Side-chain changes in a nanobody against sulfur carrier protein ThiS

Target, ThiS: MDIQVNQQPLSLPERATVADALAAFGARPPFAVAVNGAFVARARHDGHVLNAGDRVDVVRPVTGG

Starting nanobody: QVQLVESGGGLVQAGGSLRLSCAASRRTLNINSMAWFRQAPGKEREFVAKIYWDSGSTTYGDSVKGRFTISRDNAEYLVYLQMDSLKPEDTAVYYCAARVTSRESGRLVLSEYWGQGTQVTVSS

Predicted structure:
């Protein structure tokens, strides 16, 4: 199945999770993750199964000024 | 292509222990994670354990928590499953799987590879 991570295409096997996508993308902590505009808590990354066409956004948390 | 070879299966009495090994092709670049699944006759394939290659983070199926331990040796491209306190219901063919990141035509691809399986039989 095909998804996007920060607008980059990523092809995944079935039942791949947010954790799989982040590892394949090379995301380094700290970061926050949204799937289709909805934030996904870090504890749920390995449990959140992705679907074809999902948009994953990986962002750095705001740490203040 | 990534090849996975399981070993260490066999017959063991209930309450006993067994250690499975899975060797990935040498110089397999960008392993994302490796995992063990099992399938008993007449049942669906069941997730057993997963380890993320870089972080070492692990996840276990509910039926094996506290009894099985997954570990890896990054340098030798090996993953292990230590199975303790074995029960007859652990009898199954155990499969090693790997998810590997590659770049194909400029896009990232996470591919999944499977071994041939190794039989574990736990007698009462």
């Amino acid at each position: 199945m095909d998804i996007q991570v920060n607008q980059q295409p990523l092809s995944l096997p079935e039942r791949a999770t947010v954790a799989d996508a982040l590892a394949a993308f090379g995301a380094r902590p700290p970061f926050a993750v949204a799937v289709n505009g909805a934030f996904v808590a870090r504890a749920r990354h390995d449990g959140h199964v992705l679907n074809a066409g999902d948009r994953v956004d990986v962002v750095r948390p705001v740490t203040g000024g | 292509q990534v090849q996975l070879v399981e070993s260490g299966g066999g017959l063991v009495q209930a309450g006993g222990s067994l250690r499975l090994s899975c060797a990935a092709s040498r110089r397999t670049l960008n392993i994302n994670s490796m995992a063990w699944f099992r399938q008993a006759p007449g049942k669906e394939r069941e997730f057993v354990a997963k380890i993320y290659w870089d972080s070492g983070s692990t996840t276990y199926g509910d039926s094996v928590k506290g009894r099985f331990t997954i570990s890896r040796d990054n340098a030798e491209y090996l993953v292990y499953l230590q199975m303790d306190s074995l029960k007859p219901e652990d009898t199954a063919v155990y499969y090693c799987a790997a998810r590997v990141t590659s770049r194909e035509s400029g896009r990232l691809v996470l591919s999944e590879y499977w071994g041939q399986g190794t039989q574990v039989t736990v007698s009462s």

The site on ThiS includes a strand running from Gln8 to Leu12, the loop residue Pro13 and a helical face bearing Ala19, Asp20, Ala23, Ala24 and Phe25, with Asp2 and Asp46 also within reach. The nanobody's CDR3 pairs backbone to backbone with the strand, while CDR1 and CDR2 meet the helical face. Residues are numbered sequentially along each chain, not by an antibody scheme, and every change is in the binder. All structures and binding outcomes here are computed, not measured. The starting nanobody is the first lead.

1. Leu108 to Phe and Leu110 to Asp, in CDR3. Both leucines form backbone hydrogen bonds with target Ser11, and Leu110 also rests against target Leu12, Pro13 and Asp20. Set against the current lead, the mutant is predicted to bind far more weakly. The model cannot place it reliably. A carboxylate among nonpolar groups and beside target Asp20 is a plausible cause, but the two changes are not separated.

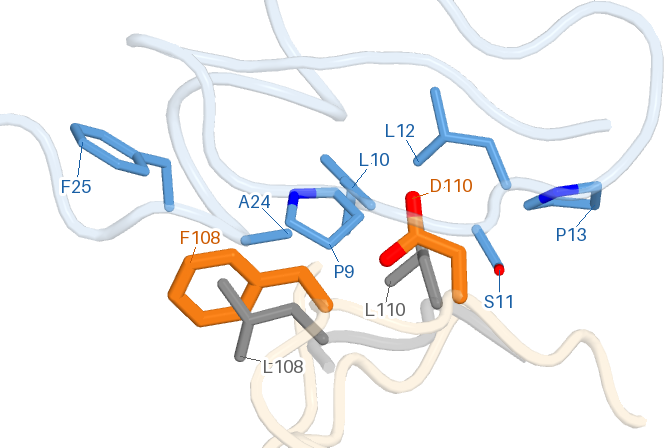
Leu108 to Phe and Leu110 to Asp, laid onto the earlier pose near target Pro9 to Pro13, Ala24 and Phe25, with old side chains gray, new ones orange and target residues blue. In every panel, a dashed line is a polar contact in that particular model; the text counts only contacts that most of the models share.

2. Lys50 to Asp in CDR2 and Arg99 to Leu in CDR3. Lys50 forms salt bridges with target Asp20 and Asp46; Arg99 pairs with Asp20 and lies against Pro13. With these changes, the predicted grip is much poorer. No dependable pose emerges. Removing two positive charges and adding a negative one probably leaves the binder ill suited to this acidic patch.

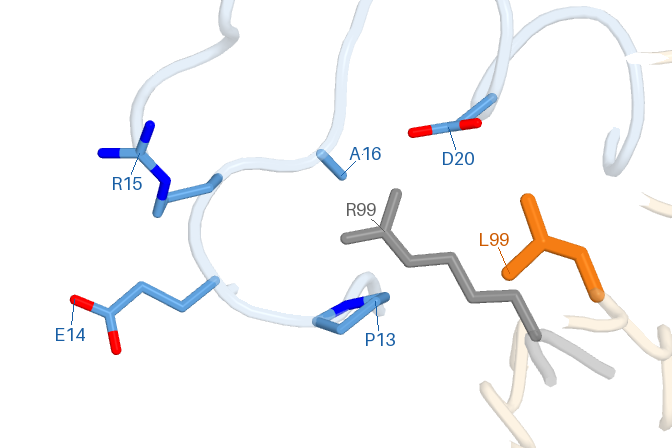
Arg99 to Leu, with target Pro13 to Ala16 and Asp20.

3. Asn32 to Gly in CDR1 and Arg107 to Leu in CDR3. Asn32 hydrogen-bonds to the backbone of target Asp20. Arg107 makes a salt bridge with target Asp2, a hydrogen bond with Ser11 and contact with Pro9. The predicted outcome is a loss of affinity. Gly32 only grazes target Ala23, and Leu107 keeps just the Pro9 contact. Binder Lys50 and Tyr52 also lose their bonds to Asp20. The missing polar links likely outweigh new packing between binder Leu110 and target Ala24.

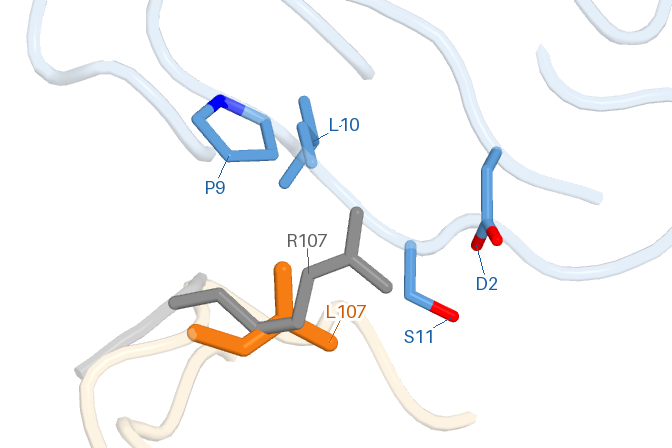
Arg107 to Leu, with target Asp2 and Pro9 to Ser11.

4. Lys50 to Tyr and Tyr52 to Ser, in CDR2. Lys50 pairs with target Asp20 and Asp46, while Tyr52 hydrogen-bonds to both and packs against Ala19 and Asp46. With this pair, the modelled complex weakens sharply. Its arrangement is uncertain, perhaps because both aspartates lose two partners at once.

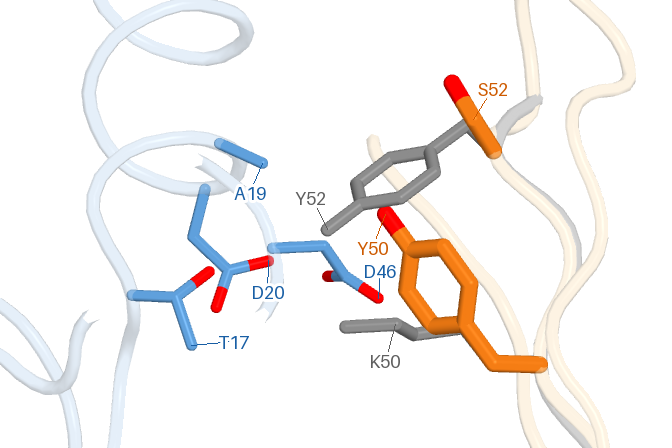
Lys50 to Tyr and Tyr52 to Ser, laid onto the earlier pose near target Thr17, Ala19, Asp20 and Asp46.

5. Leu110 to Tyr. The leucine sits against target Leu12, Pro13 and Asp20, its backbone bonded to Ser11. This is likely a far poorer binder than the current lead. No trustworthy pose is found. The space between target strand and helix seems to suit a compact aliphatic group, with little room for a phenol ring.

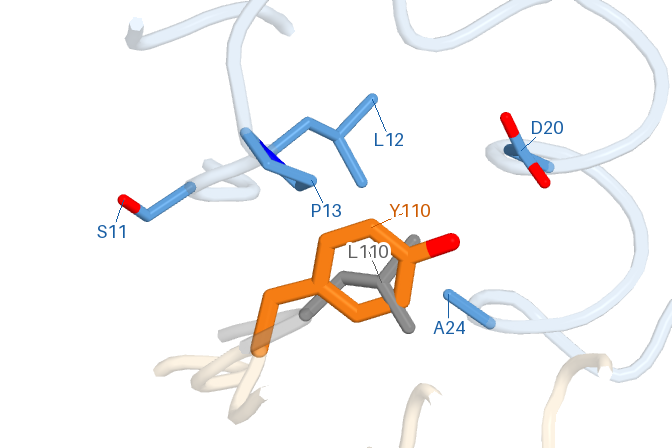
Leu110 to Tyr, with target Ser11 to Pro13, Asp20 and Ala24.

6. Thr101 to Tyr, in CDR3. The threonine packs against target Ala24. The mutant is expected to stick less well than the current lead. Tyr101 still meets Ala24, and binder Asn32 adds contacts with target Ala23 and Ala24. The contacts do not explain the decline, though the ring may be too bulky here.

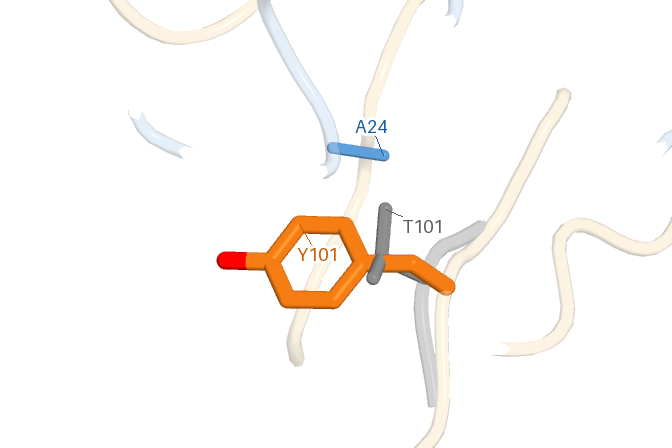
Thr101 to Tyr, with target Ala24.

7. Leu108 to Ile. The leucine's only steady contact is backbone hydrogen bonding with target Ser11. Compared with the current lead, predicted binding is superior. Ile108 keeps that link, adds a backbone bond to target Pro9 and packs against Leu10, Ala24 and Phe25. Its β-branched side chain probably favors strand pairing while reaching the nonpolar patch alongside. This mutant becomes the current lead.

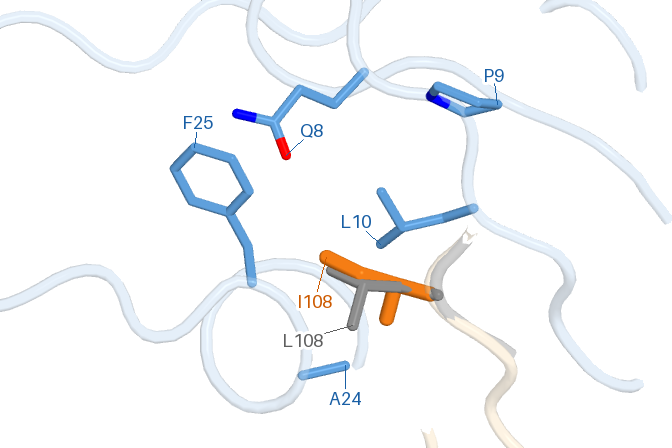
Leu108 to Ile, with target Gln8 to Leu10, Ala24 and Phe25.

8. Ile108 to Val. The isoleucine bonds to the backbone of target Pro9 and Ser11 and touches Leu10, Ala24 and Phe25. With valine, the modelled grip is looser. The Pro9 bond and Phe25 contact disappear, while the others remain. Valine is also β-branched but one carbon shorter, so reach appears to matter as well as branching.

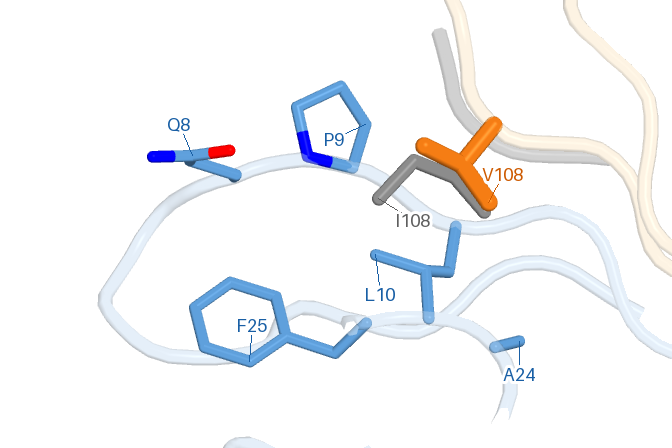
Ile108 to Val, with target Gln8 to Leu10, Ala24 and Phe25.

9. Asn32 to Trp and Ser33 to Asn, in CDR1. Asn32 bonds to the backbone of target Asp20, a residue that Ser33 only brushes. The prediction is a large loss of affinity. The mutant has no reliable placement. Two larger side chains may crowd the target helix, though neither can be blamed alone.

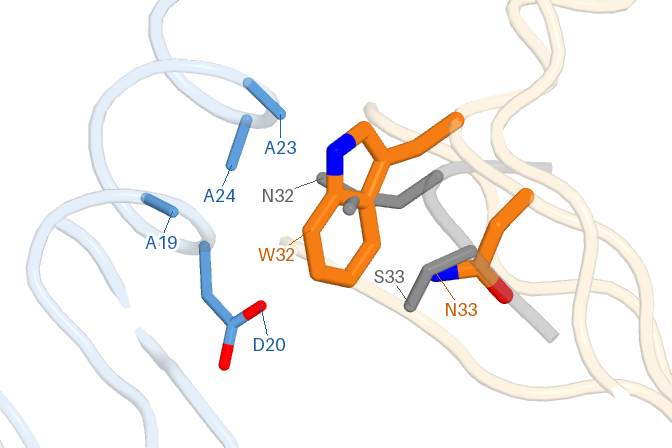
Asn32 to Trp and Ser33 to Asn, with target Ala19, Asp20, Ala23 and Ala24.

10. Asp54 to Glu in CDR2 and Arg99 to Phe. Asp54 has no steady target contact; Arg99 lies on target Pro13 and pairs with Asp20. With both changes, the modelled complex strengthens. Glu54 makes no steady contact either, and Phe99 keeps the Pro13 packing without the salt bridge. Binder Asn32 now touches target Ala23, and binder Gly106 and Ile108 engage target Gln8, while binder Lys50 and Tyr52 let go of target Asp46. An aromatic ring against proline is chemically favorable, but its share of the gain is not isolated. Both changes pass into the current lead.

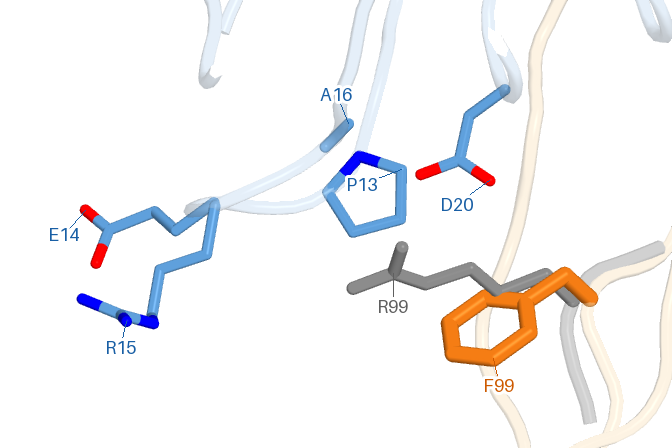
Arg99 to Phe, with target Pro13 to Ala16 and Asp20.

11. Gly106 to Met and Glu112 to Phe, in CDR3. The glycine backbone bonds to target Gln8, and Glu112 rests against target Pro13. The mutant likely binds far less well than the current lead. Both contacts survive, so they offer no explanation. Lost glycine flexibility or lost charge could contribute.

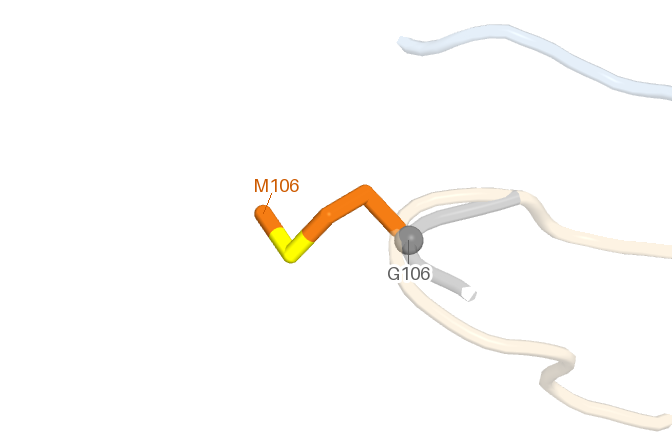
Gly106 to Met, with no target residue close enough to be drawn.

12. Phe99 to Met. The ring packs against target Pro13. The mutant is predicted to stick about as well as the current lead. Met99 touches Pro13 and Asp20, and binder Tyr52 gains a bond to the Asp20 backbone, while binder Gly106 loses its bond to target Gln8. A flexible nonpolar chain apparently serves as well as a ring. Phe99 stays.

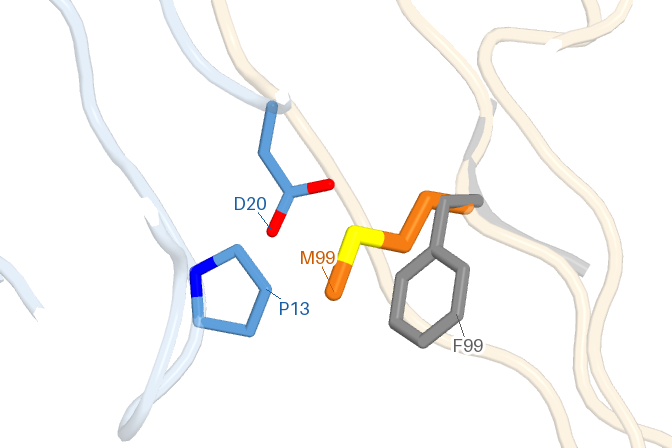
Phe99 to Met, with target Pro13 and Asp20.

13. Phe99 to Trp, again replacing the ring on target Pro13. Against the current lead, computed binding is essentially indistinguishable. Trp99 keeps that packing and binder Thr101 settles against target Ala24, but hydrogen bonds from binder Thr59 to target Asp46 and from Gly106 to Gln8 are lost. There seems to be room for a larger ring, but no reward, and Phe99 stays.

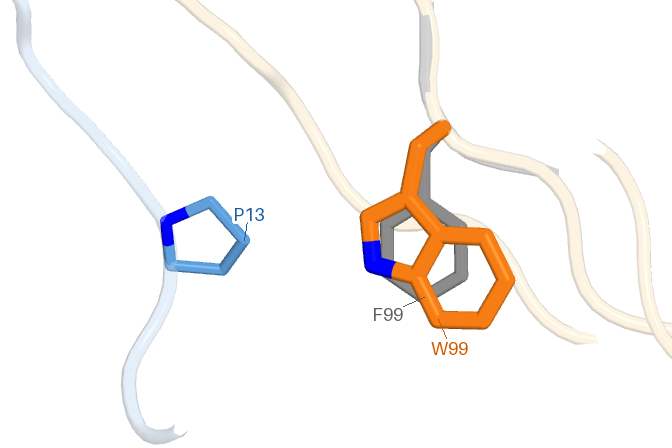
Phe99 to Trp, with target Pro13.

14. Glu112 to Tyr. The glutamate lies against target Pro13. With tyrosine, the predicted grip is far weaker. Tyr112 touches Pro13, but binder Phe99 no longer does, and the hydrogen bonds from binder Thr59 and Gly106 go too. The two rings may compete for one proline. Mutant 11 also pairs an aromatic at 112 with a large predicted loss, although Phe99 keeps its contact there, so the missing carboxylate may matter too.

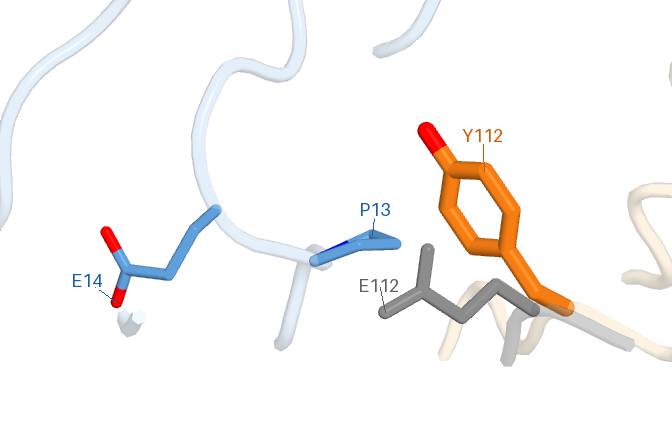
Glu112 to Tyr, with target Pro13 and Glu14.

15. Tyr52 to Ser. In the current lead, the tyrosine packs against target Ala19 and Ala23 and hydrogen-bonds to Asp20. The predicted outcome is reduced affinity. Ser52 makes no steady contact; binder Gly106 also loses target Gln8, though Thr101 gains packing on target Ala24. Serine keeps a hydroxyl but is probably too short to deliver it or to cover the alanines.

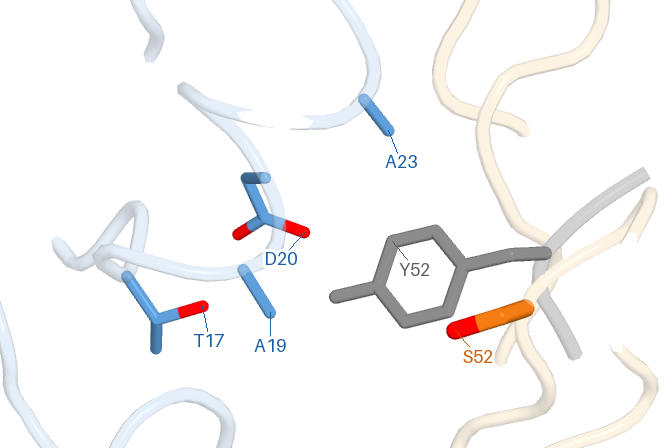
Tyr52 to Ser, with target Thr17, Ala19, Asp20 and Ala23.

16. Ile108 to Leu. The isoleucine now packs against target Gln8, Leu10, Ala24 and Phe25, with backbone bonds to Pro9 and Ser11. On this reversion, the modelled complex weakens. Only the Ser11 link remains, and binder Gly106 releases target Gln8. The two side chains are isomers, so the result points to shape, as in mutant 7.

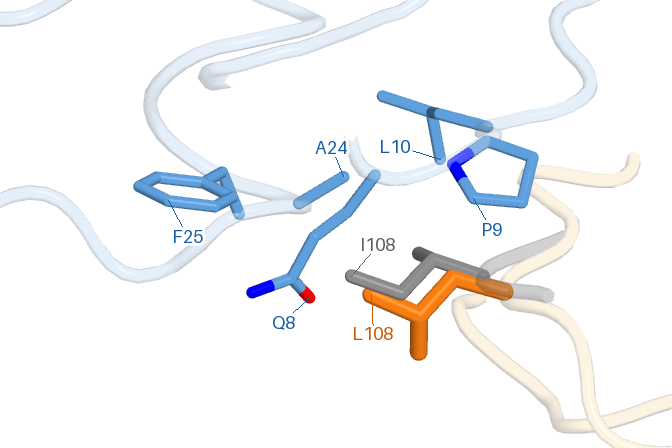
Ile108 to Leu, with target Gln8 to Leu10, Ala24 and Phe25.

17. Thr28 to Ile in CDR1 and Ile108 to Leu. Thr28 has no steady target contact, whereas Ile108 holds the target strand and adjoining nonpolar patch. This is likely a much poorer binder than the current lead. Leu108 again keeps only Ser11 and the Gly106 bond goes, while binder Tyr52 and Thr101 gain packing on target Asp20 and Ala24, respectively. The drop exceeds that of mutant 16, suggesting an added cost from Ile28, which is unexplained because it makes no steady contact.

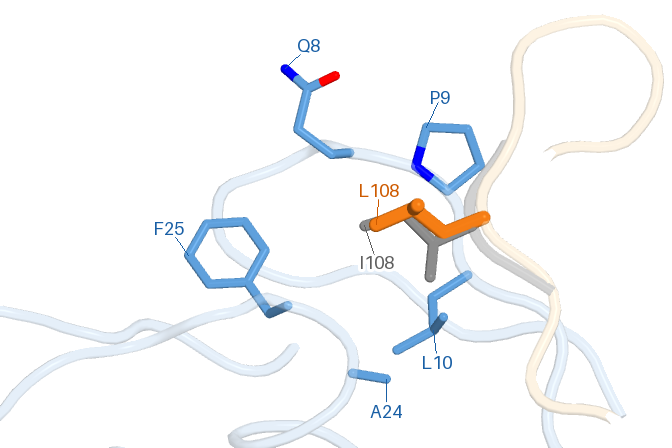
Ile108 to Leu, with target Gln8 to Leu10, Ala24 and Phe25.

18. Thr101 to Val. In the current lead, the threonine only skims target Ala24. The mutant is expected to stick better. Val101 packs against Ala24, as does binder Asn32, and binder Tyr52 adds packing on target Asp20. Exchanging a hydroxyl for a methyl probably gives the alanine a nonpolar partner without the bulk of tyrosine. This becomes the current lead.

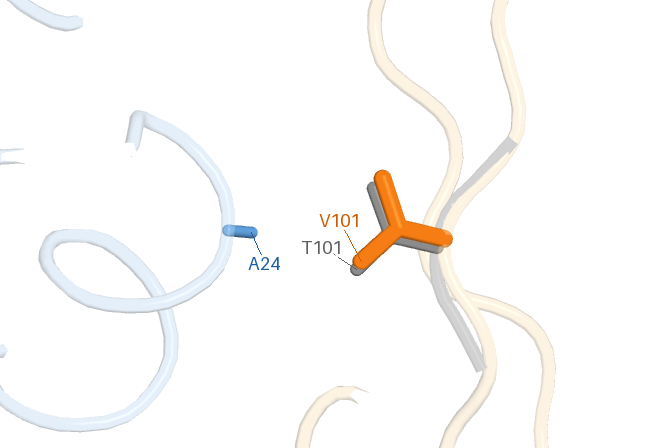
Thr101 to Val, with target Ala24.

19. Phe99 to Tyr. The phenyl ring rests on target Pro13. Set against the current lead, predicted binding is about equal. Tyr99 makes the same contact, and its hydroxyl finds no steady target partner, which likely explains the tie. Phe99 stays.

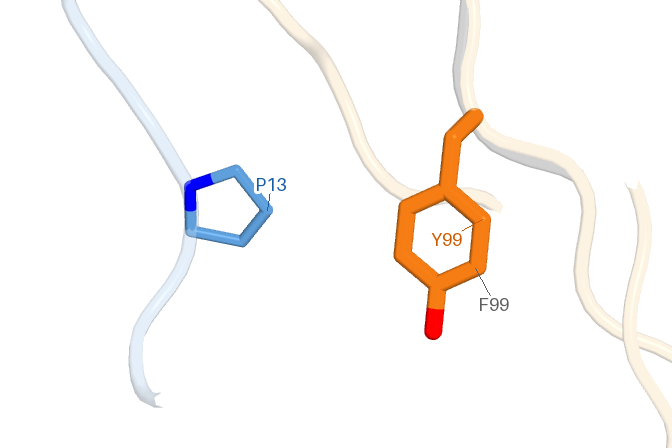
Phe99 to Tyr, with target Pro13.

The best design overall is mutant 18, which carries Asp54 to Glu, Arg99 to Phe, Thr101 to Val and Leu108 to Ile. It is predicted to bind far better than the starting nanobody, with moderate confidence in the modelled interface.

Final nanobody: QVQLVESGGGLVQAGGSLRLSCAASRRTLNINSMAWFRQAPGKEREFVAKIYWESGSTTYGDSVKGRFTISRDNAEYLVYLQMDSLKPEDTAVYYCAAFVVSRESGRIVLSEYWGQGTQVTVSS

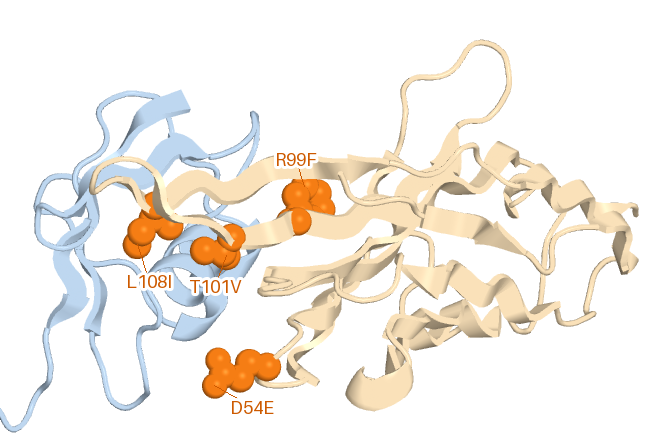
The whole final complex, with the target pale blue, the binder pale orange and side chains that differ from the start as orange spheres.

For this target, the predictions favor a CDR3 whose backbone pairs with target Pro9 and Ser11 and whose side chains fit the neighboring nonpolar surface closely. Binder position 108 prefers isoleucine over leucine or valine, packing against target Gln8, Leu10 and Ala24. Leucine at 110 suits target Leu12 and Pro13, and a small nonpolar valine at 101 suits target Ala24. Position 99 is more forgiving, with Phe, Met, Trp and Tyr covering target Pro13 about equally well.

Around this core, the favored design keeps polar partners. Binder Tyr52 hydrogen-bonds to target Asp20 while covering Ala19 and Ala23. Binder Lys50 pairs with Asp20, Arg107 pairs with target Asp2, and Asn32 bonds to the helix backbone, although these three are changed only in combination, leaving their individual worth uncertain. The predictions discourage tyrosine at 101 or 110, an aromatic in place of Glu112, shortening Tyr52, and stripping away several partners of the target's aspartates at once.